# Mutating a minibinder against endoribonuclease YbeY

The target was endoribonuclease YbeY from Anaerolineaceae.

Target sequence: MIDIIYSANLKSQLNATLFERRIFLAQQLLGLDEEIITVKVCDDEEMHALNKMYRDIDDTTDVLSFNLDFDDPGQKQLVLGDIIISLIRANQQAIENEHSLEDEMTLLAIHGLLHLMGHDHALKKEKQIMFSLQENIYQQVVSGDYES

Starting binder sequence: MSLKDELREAFESGKAQEWFDKFLKENPNASSLIVYAFEKTLEGYEAGDEAKAEEMLKKFAFLVARHLIDEADKQ

Backbone model:
């Protein structure tokens, strides 16, 4: 189950229907259907506040992923973690990378999902594999846009 | 000083329960996950399990930080 949360006024600044459909498809392709994941779309002020308040969260990324790995006492499902994405930073990167805001947001969300799946050890040794998987999932997700 | 460092100091000085009681009074909408994380952090400190205490402290601090930012956004 993925819960997608937008800070005030941000939902109207992107094609949220497309973004949400892409994240849902990415979750299925990665086999994360049974986990509880929260995706929060925020602005830079909120991202900076989170980094300042916590400080040990790596702030060199436009996306922040935090593994929780909790059993939800009420639902007996694994709360896998949170993915927090700065829409402002994503828009800047979309311009730099010459693709749409929705494309950049999709890449950042997939990147966050892959971090939640095994960031601590496997990703350190397998950055090339992670990048190839990210690109493969992204291409499959974008191919699904035909129904939008 | 980060929220994580502040909380570590509270646990190490024996004042974590006092801090958390105040937090809950000020944050009545706090998730049960925050309560669970606090309890596990306290459990790690009380057992002298440094690795567990630090692991759970990180999760607790993150959940508190996210809660506070989410609540500020609703204002």
């Amino acid at each position: 189950m993925i819960d997608i949360i937008y800070s005030a006024n941000l939902k109207s600044q992107l094609n949220a229907t497309l973004f949400e459909r892409r994240i849902f498809l990415a979750q299925q392709l990665l086999g994360l259907d049974e986990e509880i994941i929260t995706v929060k779309v925020c602005d830079d002020e909120e991202m900076h506040a989170l980094n300042k308040m916590y400080r040990d969260i790596d702030d060199t990324t436009d996306v922040l992923s935090f593994n929780l790995d909790f059993d939800d006492p009420g639902q007996k499902q694994l709360v896998l973690g949170d993915i927090i994405i700065s829409l402002i930073r994503a828009n800047q990167q979309a311009i730099e990378n010459e693709h749409s805001l929705e494309d950049e947001m999709t890449l950042l969300a997939i990147h966050g999902l892959l971090h939640l799946m095994g960031h601590d050890h496997a990703l350190k040794k397998e950055k090339q594999i992670m990048f190839s998987l990210q690109e493969n999932i992204y291409q499959q997700v974008v191919s699904g846009d035909y129904e939008s | 000083m980060s929220l994580k460092d502040e909380l570590r100091e509270a646990f190490e000085s024996g004042k974590a329960q006092e801090w958390f009681d105040k937090f809950l009074k000020e944050n009545p909408n706090a998730s049960s996950l925050i309560v669970y994380a606090f309890e596990k952090t306290l459990e790690g400190y009380e057992a002298g399990d440094e690795a567990k205490a630090e692991e759970m402290l990180k999760k607790f601090a993150f959940l508190v930080a996210r809660h506070l930012i989410d609540e500020a956004d609703k204002q």

All structures and effects on binding described here were computed, not measured, and may be mistaken.

## Mutant 1

The starting binder served as the template, the best design so far. With tryptophan in place of its Lys4, isoleucine in place of Tyr36 and valine in place of Ala65, binding was expected to suffer badly. In the template, Lys4 formed a salt bridge with target Asp56, Tyr36 lay against target Phe70, and Ala65 touched target Met53. The mutant could not be placed reliably on the target, and no single mutation could be blamed.

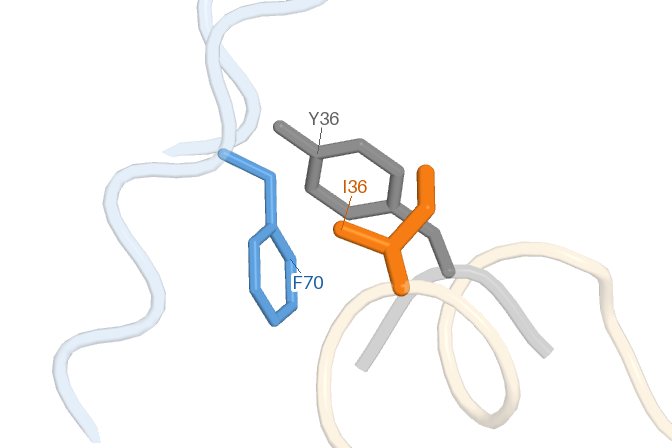
Isoleucine in place of binder Tyr36 near target Phe70, with the old side chain gray, the new one orange and target residues blue. The close-ups each come from a single predicted structure, whose polar contacts are dashed; some don't hold up in repeat predictions, and the text doesn't count them.

## Mutant 2

Isoleucine in place of binder Ala61 was expected to make little difference. Like alanine, it rested against target Tyr54. Binder Ile69 gained contact with target Met53, but binder Leu3 and Lys58 lost their backbone hydrogen bonds to target Met53 and Tyr54, respectively. The branched side chain seemed tolerable but brought no net benefit, so the template kept alanine.

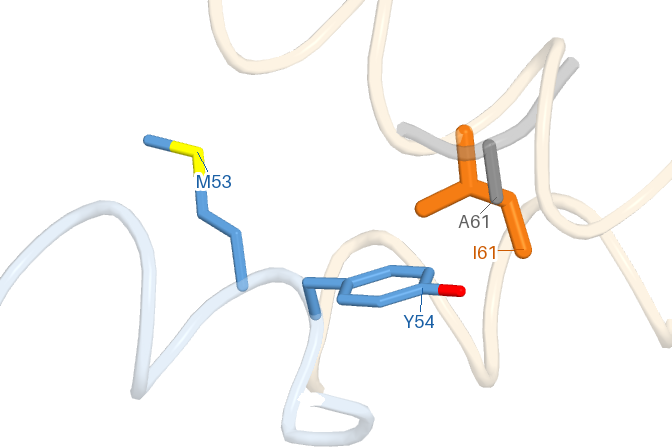
Isoleucine in place of binder Ala61, with target Met53 and Tyr54.

## Mutant 3

Phenylalanine in place of binder Ala61 was expected to hurt binding. The contact that alanine made with target Tyr54 could no longer be assessed, because the complex became uncertain. A rigid aromatic ring may have demanded more room than this spot offered, even though isoleucine had fitted.

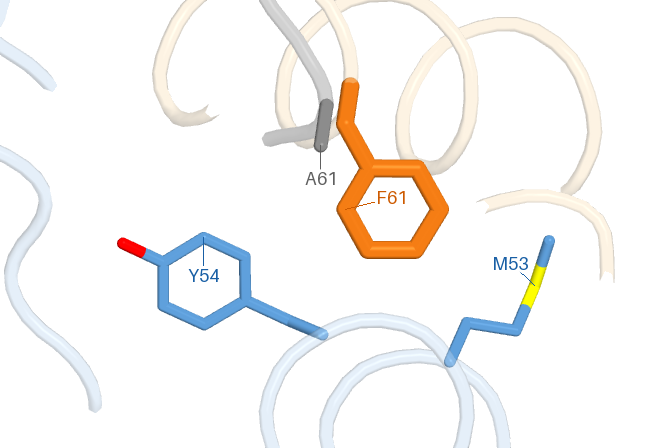
Phenylalanine in place of binder Ala61, beside target Met53 and Tyr54.

## Mutant 4

The binder received histidine in place of Ser2, arginine in place of Tyr36 and serine in place of Ala65, a combination expected to hurt greatly. The original residues had touched target Arg55, Phe70 and Met53, respectively, whereas the mutant had no dependable binding position. More polar side chains facing the greasy phenylalanine and methionine were plausible liabilities, though neither was tested separately.

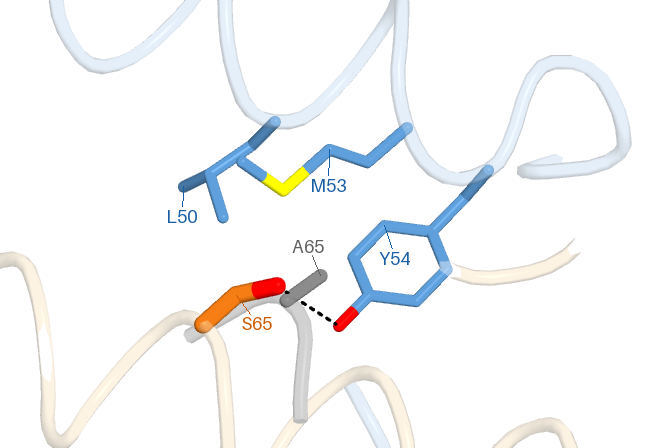
Serine in place of binder Ala65, with target Leu50, Met53 and Tyr54.

## Mutant 5

This binder carried histidine in place of Lys4, valine in place of Lys59 and tyrosine in place of Leu63. Together they were expected to do severe harm. In the template, Lys59 lay along target Phe66, Leu68 and Phe70 and hydrogen-bonded to the backbone of that leucine, while binder Leu63 also met target Leu68 and Phe70. Valine has neither lysine's reach nor its amino group, but the unresolved complex left the three mutations' shares unknown.

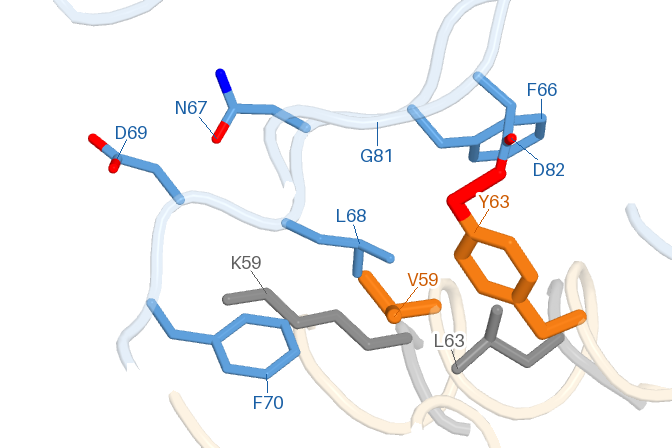
Valine in place of binder Lys59 and tyrosine in place of Leu63, near target Phe66, Leu68, Phe70 and Asp82.

## Mutant 6

Tryptophan in place of binder Leu3, valine in place of Phe62 and lysine in place of Asp73 were expected to hurt binding severely. Leu3 had touched target Met53, and Asp73 had sat near target Ser7 and Glu46. Phe62 had filled a largely hydrophobic pocket lined by target Leu50, Tyr54, Ile57, Leu64, Phe66, Asp82 and Ile84. No trustworthy complex emerged. Valine may have left much of that pocket empty, although the other mutations could also have contributed.

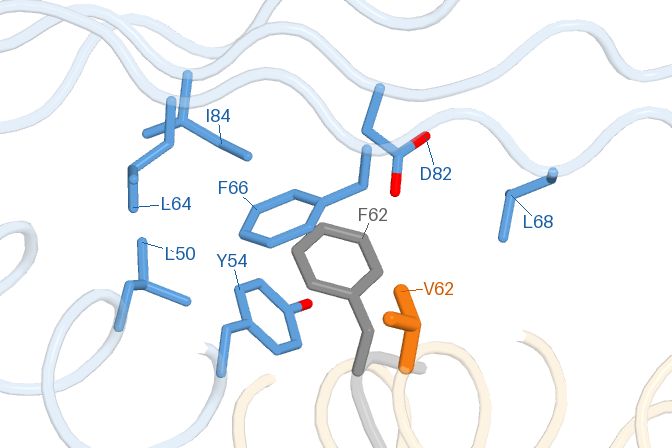
Valine in place of binder Phe62, among target Leu50, Tyr54, Leu64, Phe66, Asp82 and Ile84.

## Mutant 7

Aspartate in place of binder Ala65 was expected, on its own, to hurt a great deal. Alanine had presented a small methyl group to target Met53, and without it the binder's placement became unreliable. The likely problem was a larger, charged group against a nonpolar surface, where it would shed water without gaining a partner.

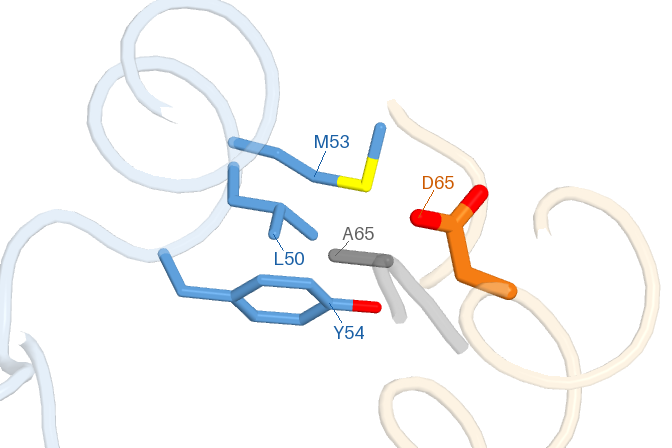
Aspartate in place of binder Ala65, near target Leu50, Met53 and Tyr54.

## Mutant 8

With histidine in place of Lys4, valine in place of Phe62 and asparagine in place of Asp70, the binder was expected to fare much worse. These mutations removed the pocket-filling ring and the charges that had paired Lys4 with target Asp56 and Asp70 with target Lys40. The model could not settle on a complex, so the costs could not be separated.

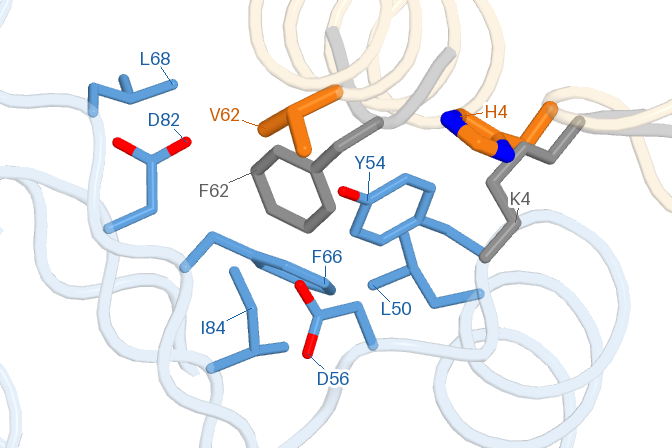
Valine in place of binder Phe62 and histidine in place of Lys4, with target Leu50, Tyr54, Asp56, Phe66 and Ile84.

## Mutant 9

Tryptophan in place of binder Phe62 was expected to help greatly. The larger ring kept the contacts with target Leu50, Tyr54, Leu64, Phe66, Asp82 and Ile84, gave up the one with Ile57, and added a hydrogen bond to Asp82. Tryptophan combines a broad hydrophobic face with a ring NH that phenylalanine lacks, which probably suited a greasy pocket containing a carboxylate. This mutant became the template.

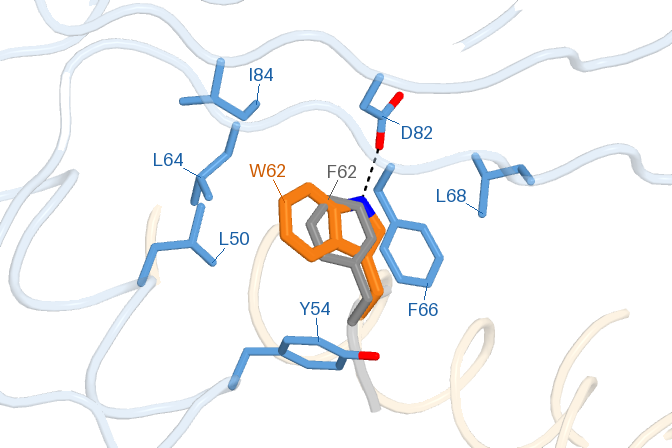
Tryptophan in place of binder Phe62, surrounded by target Leu50, Tyr54, Leu64, Phe66, Asp82 and Ile84.

## Mutant 10

Phenylalanine in place of binder Met56 was expected neither to help nor to hurt appreciably. Both side chains leaned on target Phe70, though in the mutant binder Leu33 lost touch with that ring. One hydrophobic partner apparently served about as well as the other, and the template was unchanged.

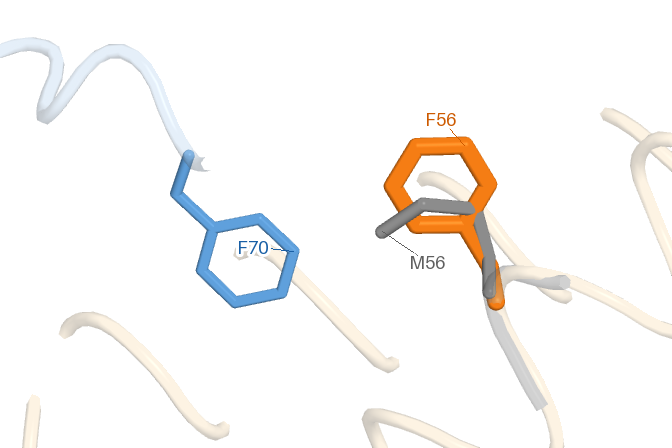
Phenylalanine in place of binder Met56, next to target Phe70.

## Mutant 11

Lysine in place of binder Ile69 was expected to hurt heavily. Isoleucine had nestled against Glu46, Ala49 and Leu50 on a target helix. Lysine still reached the glutamate and leucine but lost the alanine and formed no salt bridge, while binder Asp73 parted from target Ser7. Despite the nearby acid, this site seemed to prefer a compact hydrophobic group to a flexible, charged one.

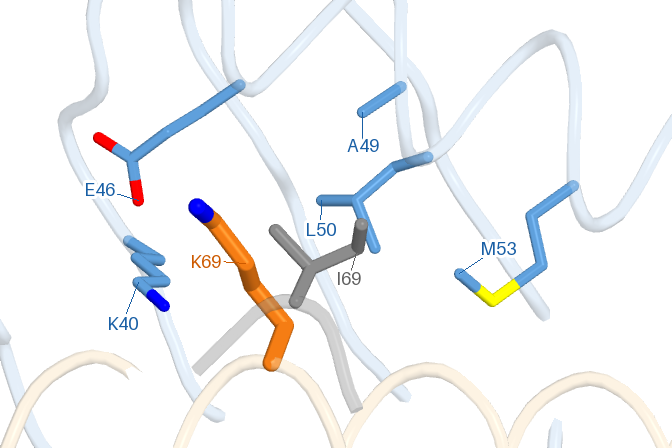
Lysine in place of binder Ile69, with target Lys40, Glu46, Ala49, Leu50 and Met53.

## Mutant 12

Leucine in place of binder Ala37 left expected binding about where it was. The contact with target Phe70 persisted. Binder Lys59, however, lost its contacts with target Phe66 and Phe70 while gaining a hydrogen bond to the backbone of target Asp69. The added bulk appeared to rearrange contacts without improving them overall, and it was not kept.

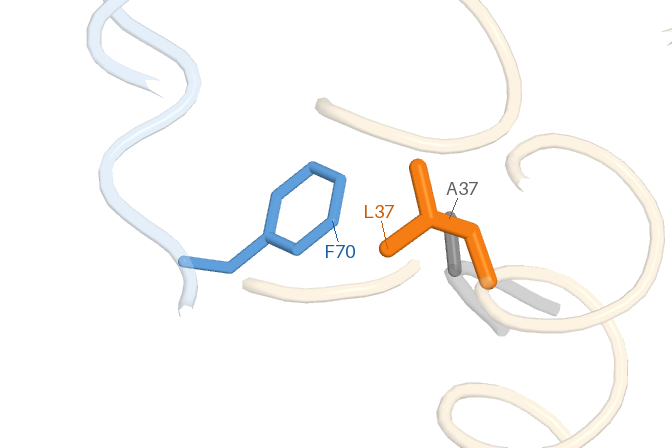
Leucine in place of binder Ala37, beside target Phe70.

## Mutant 13

The binder took tryptophan in place of Tyr36, glutamine in place of Arg66 and alanine in place of Asp73, and the set was expected to hurt. Trp36 stayed against target Phe70 and added a hydrogen bond to target Asp72. Gln66 touched target Leu50 but lost arginine's salt bridge to target Asp82. Ala73 removed a charge close to target Glu46, yet also gave up contact with target Ser7 and a hydrogen bond to the backbone of target Ala8. Binder Trp62 lost target Leu64 too. The losses may have outweighed the gains, but no mutation was isolated.

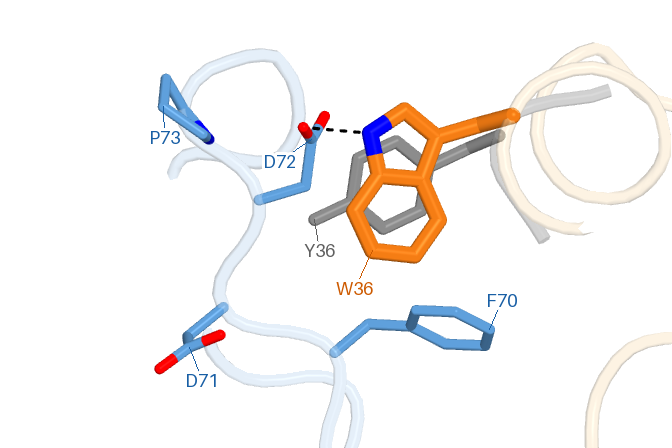
Tryptophan in place of binder Tyr36, with target Phe70, Asp71, Asp72 and Pro73.

## Mutant 14

Proline in place of binder Lys59 was expected to hurt. Of lysine's contacts with target Phe66, Leu68 and Phe70, only the last survived, and the hydrogen bond to the target Leu68 backbone vanished. Binder Lys58 also lost its backbone bond to target Tyr54, although binder Met1 gained one to target Asp56 and binder Ala65 reached target Tyr54. Proline probably lacked the length and the donor group needed here, and it may also have strained the helix.

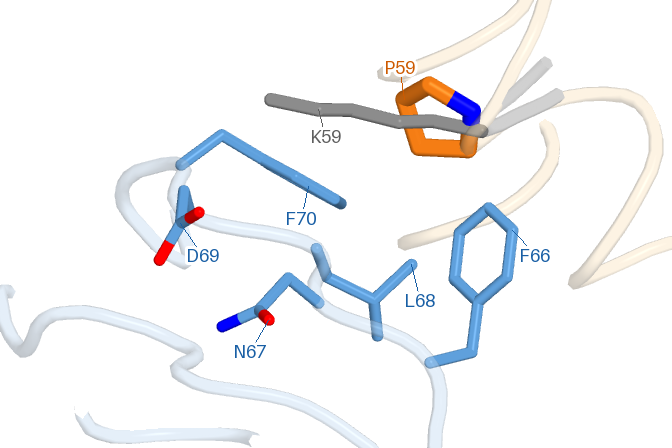
Proline in place of binder Lys59, along the target stretch from Phe66 to Phe70.

## Mutant 15

Leucine in place of binder Lys4, phenylalanine in place of Met56 and lysine in place of Leu63 were together expected to help. Lys63 kept leucine's contact with target Leu68, reached target Phe70 and formed a salt bridge with target Asp82. Phe56 remained against target Phe70, while Leu4 only grazed target Tyr54, which Lys4 had touched. Elsewhere, binder Tyr36 gained target Asp71, Trp62 lost target Leu64, and Arg66 approached target Leu50 and the like-charged Lys40.

Phe56 alone had made little difference, and the new salt bridge offered an attractive explanation, since lysine can lay its hydrocarbon stem on a greasy surface while its tip meets an acid. Lys63 was not tested alone, however. All three mutations entered the new template.

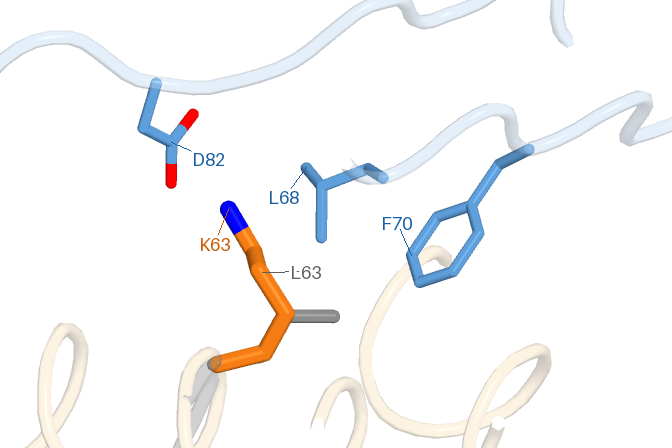
Lysine in place of binder Leu63, with target Leu68, Phe70 and Asp82.

## Mutant 16

Tyrosine in place of binder Leu33, methionine in place of Lys59 and phenylalanine in place of Leu68 were expected to hurt substantially. Tyr33 kept target Phe70 and Val79 but lost Gln75, and Phe68 still met target Met53. Met59 retained target Leu68 and Phe70 but lost Phe66 and the backbone hydrogen bond. Binder Ser2 gained target Asp56, while Tyr36 let go of target Asp71 and Asp72. A looser hold on this target loop may explain the decline, though the cause could not be pinned on one mutation.

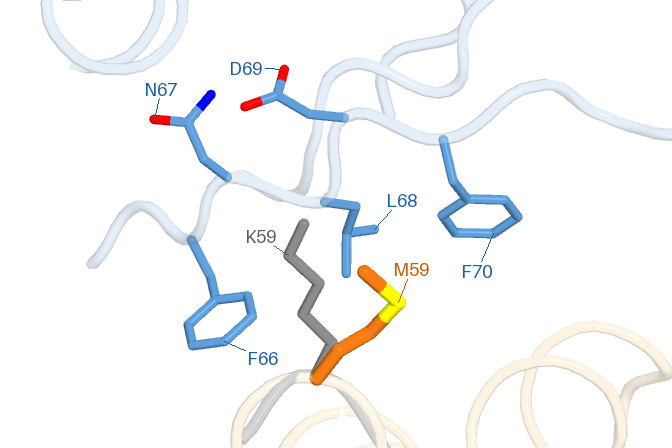
Methionine in place of binder Lys59, near target Phe66, Leu68 and Phe70.

## Mutant 17

Tyrosine in place of binder Ala61 was expected to be very harmful. Alanine had sat against target Tyr54, but the mutant yielded no credible arrangement. As with phenylalanine earlier, the ring was probably too bulky for a site that had accepted isoleucine.

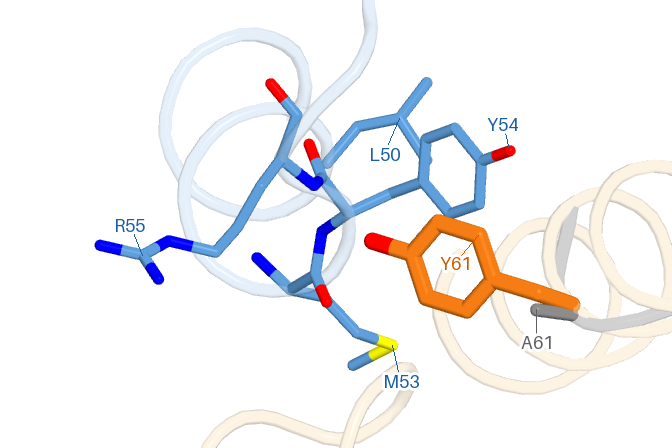
Tyrosine in place of binder Ala61, with the mutant laid onto the template's pose beside target Leu50, Met53, Tyr54 and Arg55.

## Mutant 18

The binder was given tyrosine in place of Ser32, histidine in place of Tyr36 and isoleucine in place of Trp62, which was expected to hurt sharply. Ser32 had only brushed target Asp72 and Gln75, whereas Tyr36 had lain along target Phe70, Asp71 and Asp72 and hydrogen-bonded to the Asp71 backbone. The mutant's position was too uncertain to read. Isoleucine could supply neither tryptophan's broad ring nor its bond to target Asp82, making it a likely but unproven contributor.

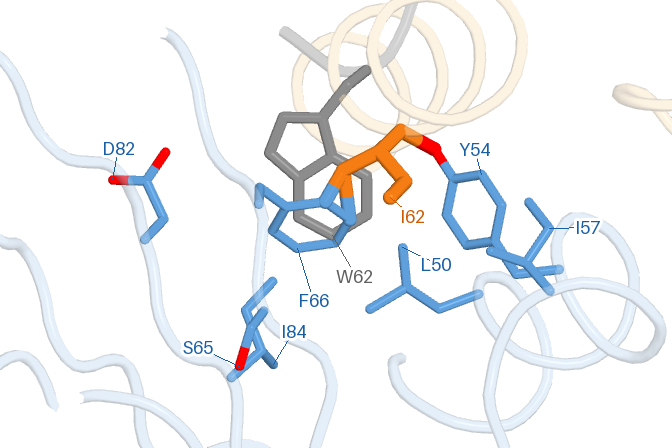
Isoleucine in place of binder Trp62, among target Leu50, Tyr54, Ile57, Phe66, Asp82 and Ile84.

## The best design

Mutant 15 was the best overall, with a confidently modelled interface, and was predicted to bind far better than the starting binder. It carried leucine in place of Lys4, phenylalanine in place of Met56, tryptophan in place of Phe62 and lysine in place of Leu63.

Final binder sequence: MSLLDELREAFESGKAQEWFDKFLKENPNASSLIVYAFEKTLEGYEAGDEAKAEEFLKKFAWKVARHLIDEADKQ

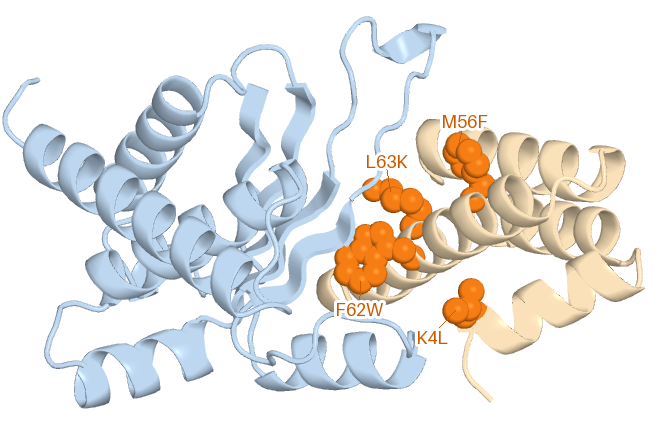
The whole final complex, with the target pale blue, the binder pale orange and the side chains that differ from the start as orange spheres.

## What the target wanted from a binder

Above all, the predictions favored tryptophan at binder position 62, filling the pocket formed by target Leu50, Tyr54, Ile57, Phe66 and Ile84 and hydrogen-bonding to target Asp82. Binder Lys63 and Arg66 paired with that same aspartate, and binder Asp70 with target Lys40, though none of these salt bridges was tested alone.

Around target Phe70, the favored design placed hydrophobic or aromatic groups at binder positions 33, 36, 37 and 56, where extra bulk at 37 or 56 alone brought no gain. Binder Lys59 supplied both a long stem and a hydrogen bond to the target Leu68 backbone, and every mutant that replaced it fared worse. Facing the target helix around Leu50 and Met53, the predictions favored alanine at binder position 65 and isoleucine at 69, with alanine or isoleucine at 61 against target Tyr54.

The changes to avoid were aromatic rings at binder position 61, aspartate at 65, lysine at 69 and proline at 59. Smaller aliphatic residues at 62 also looked unwise, although they appeared only alongside other mutations.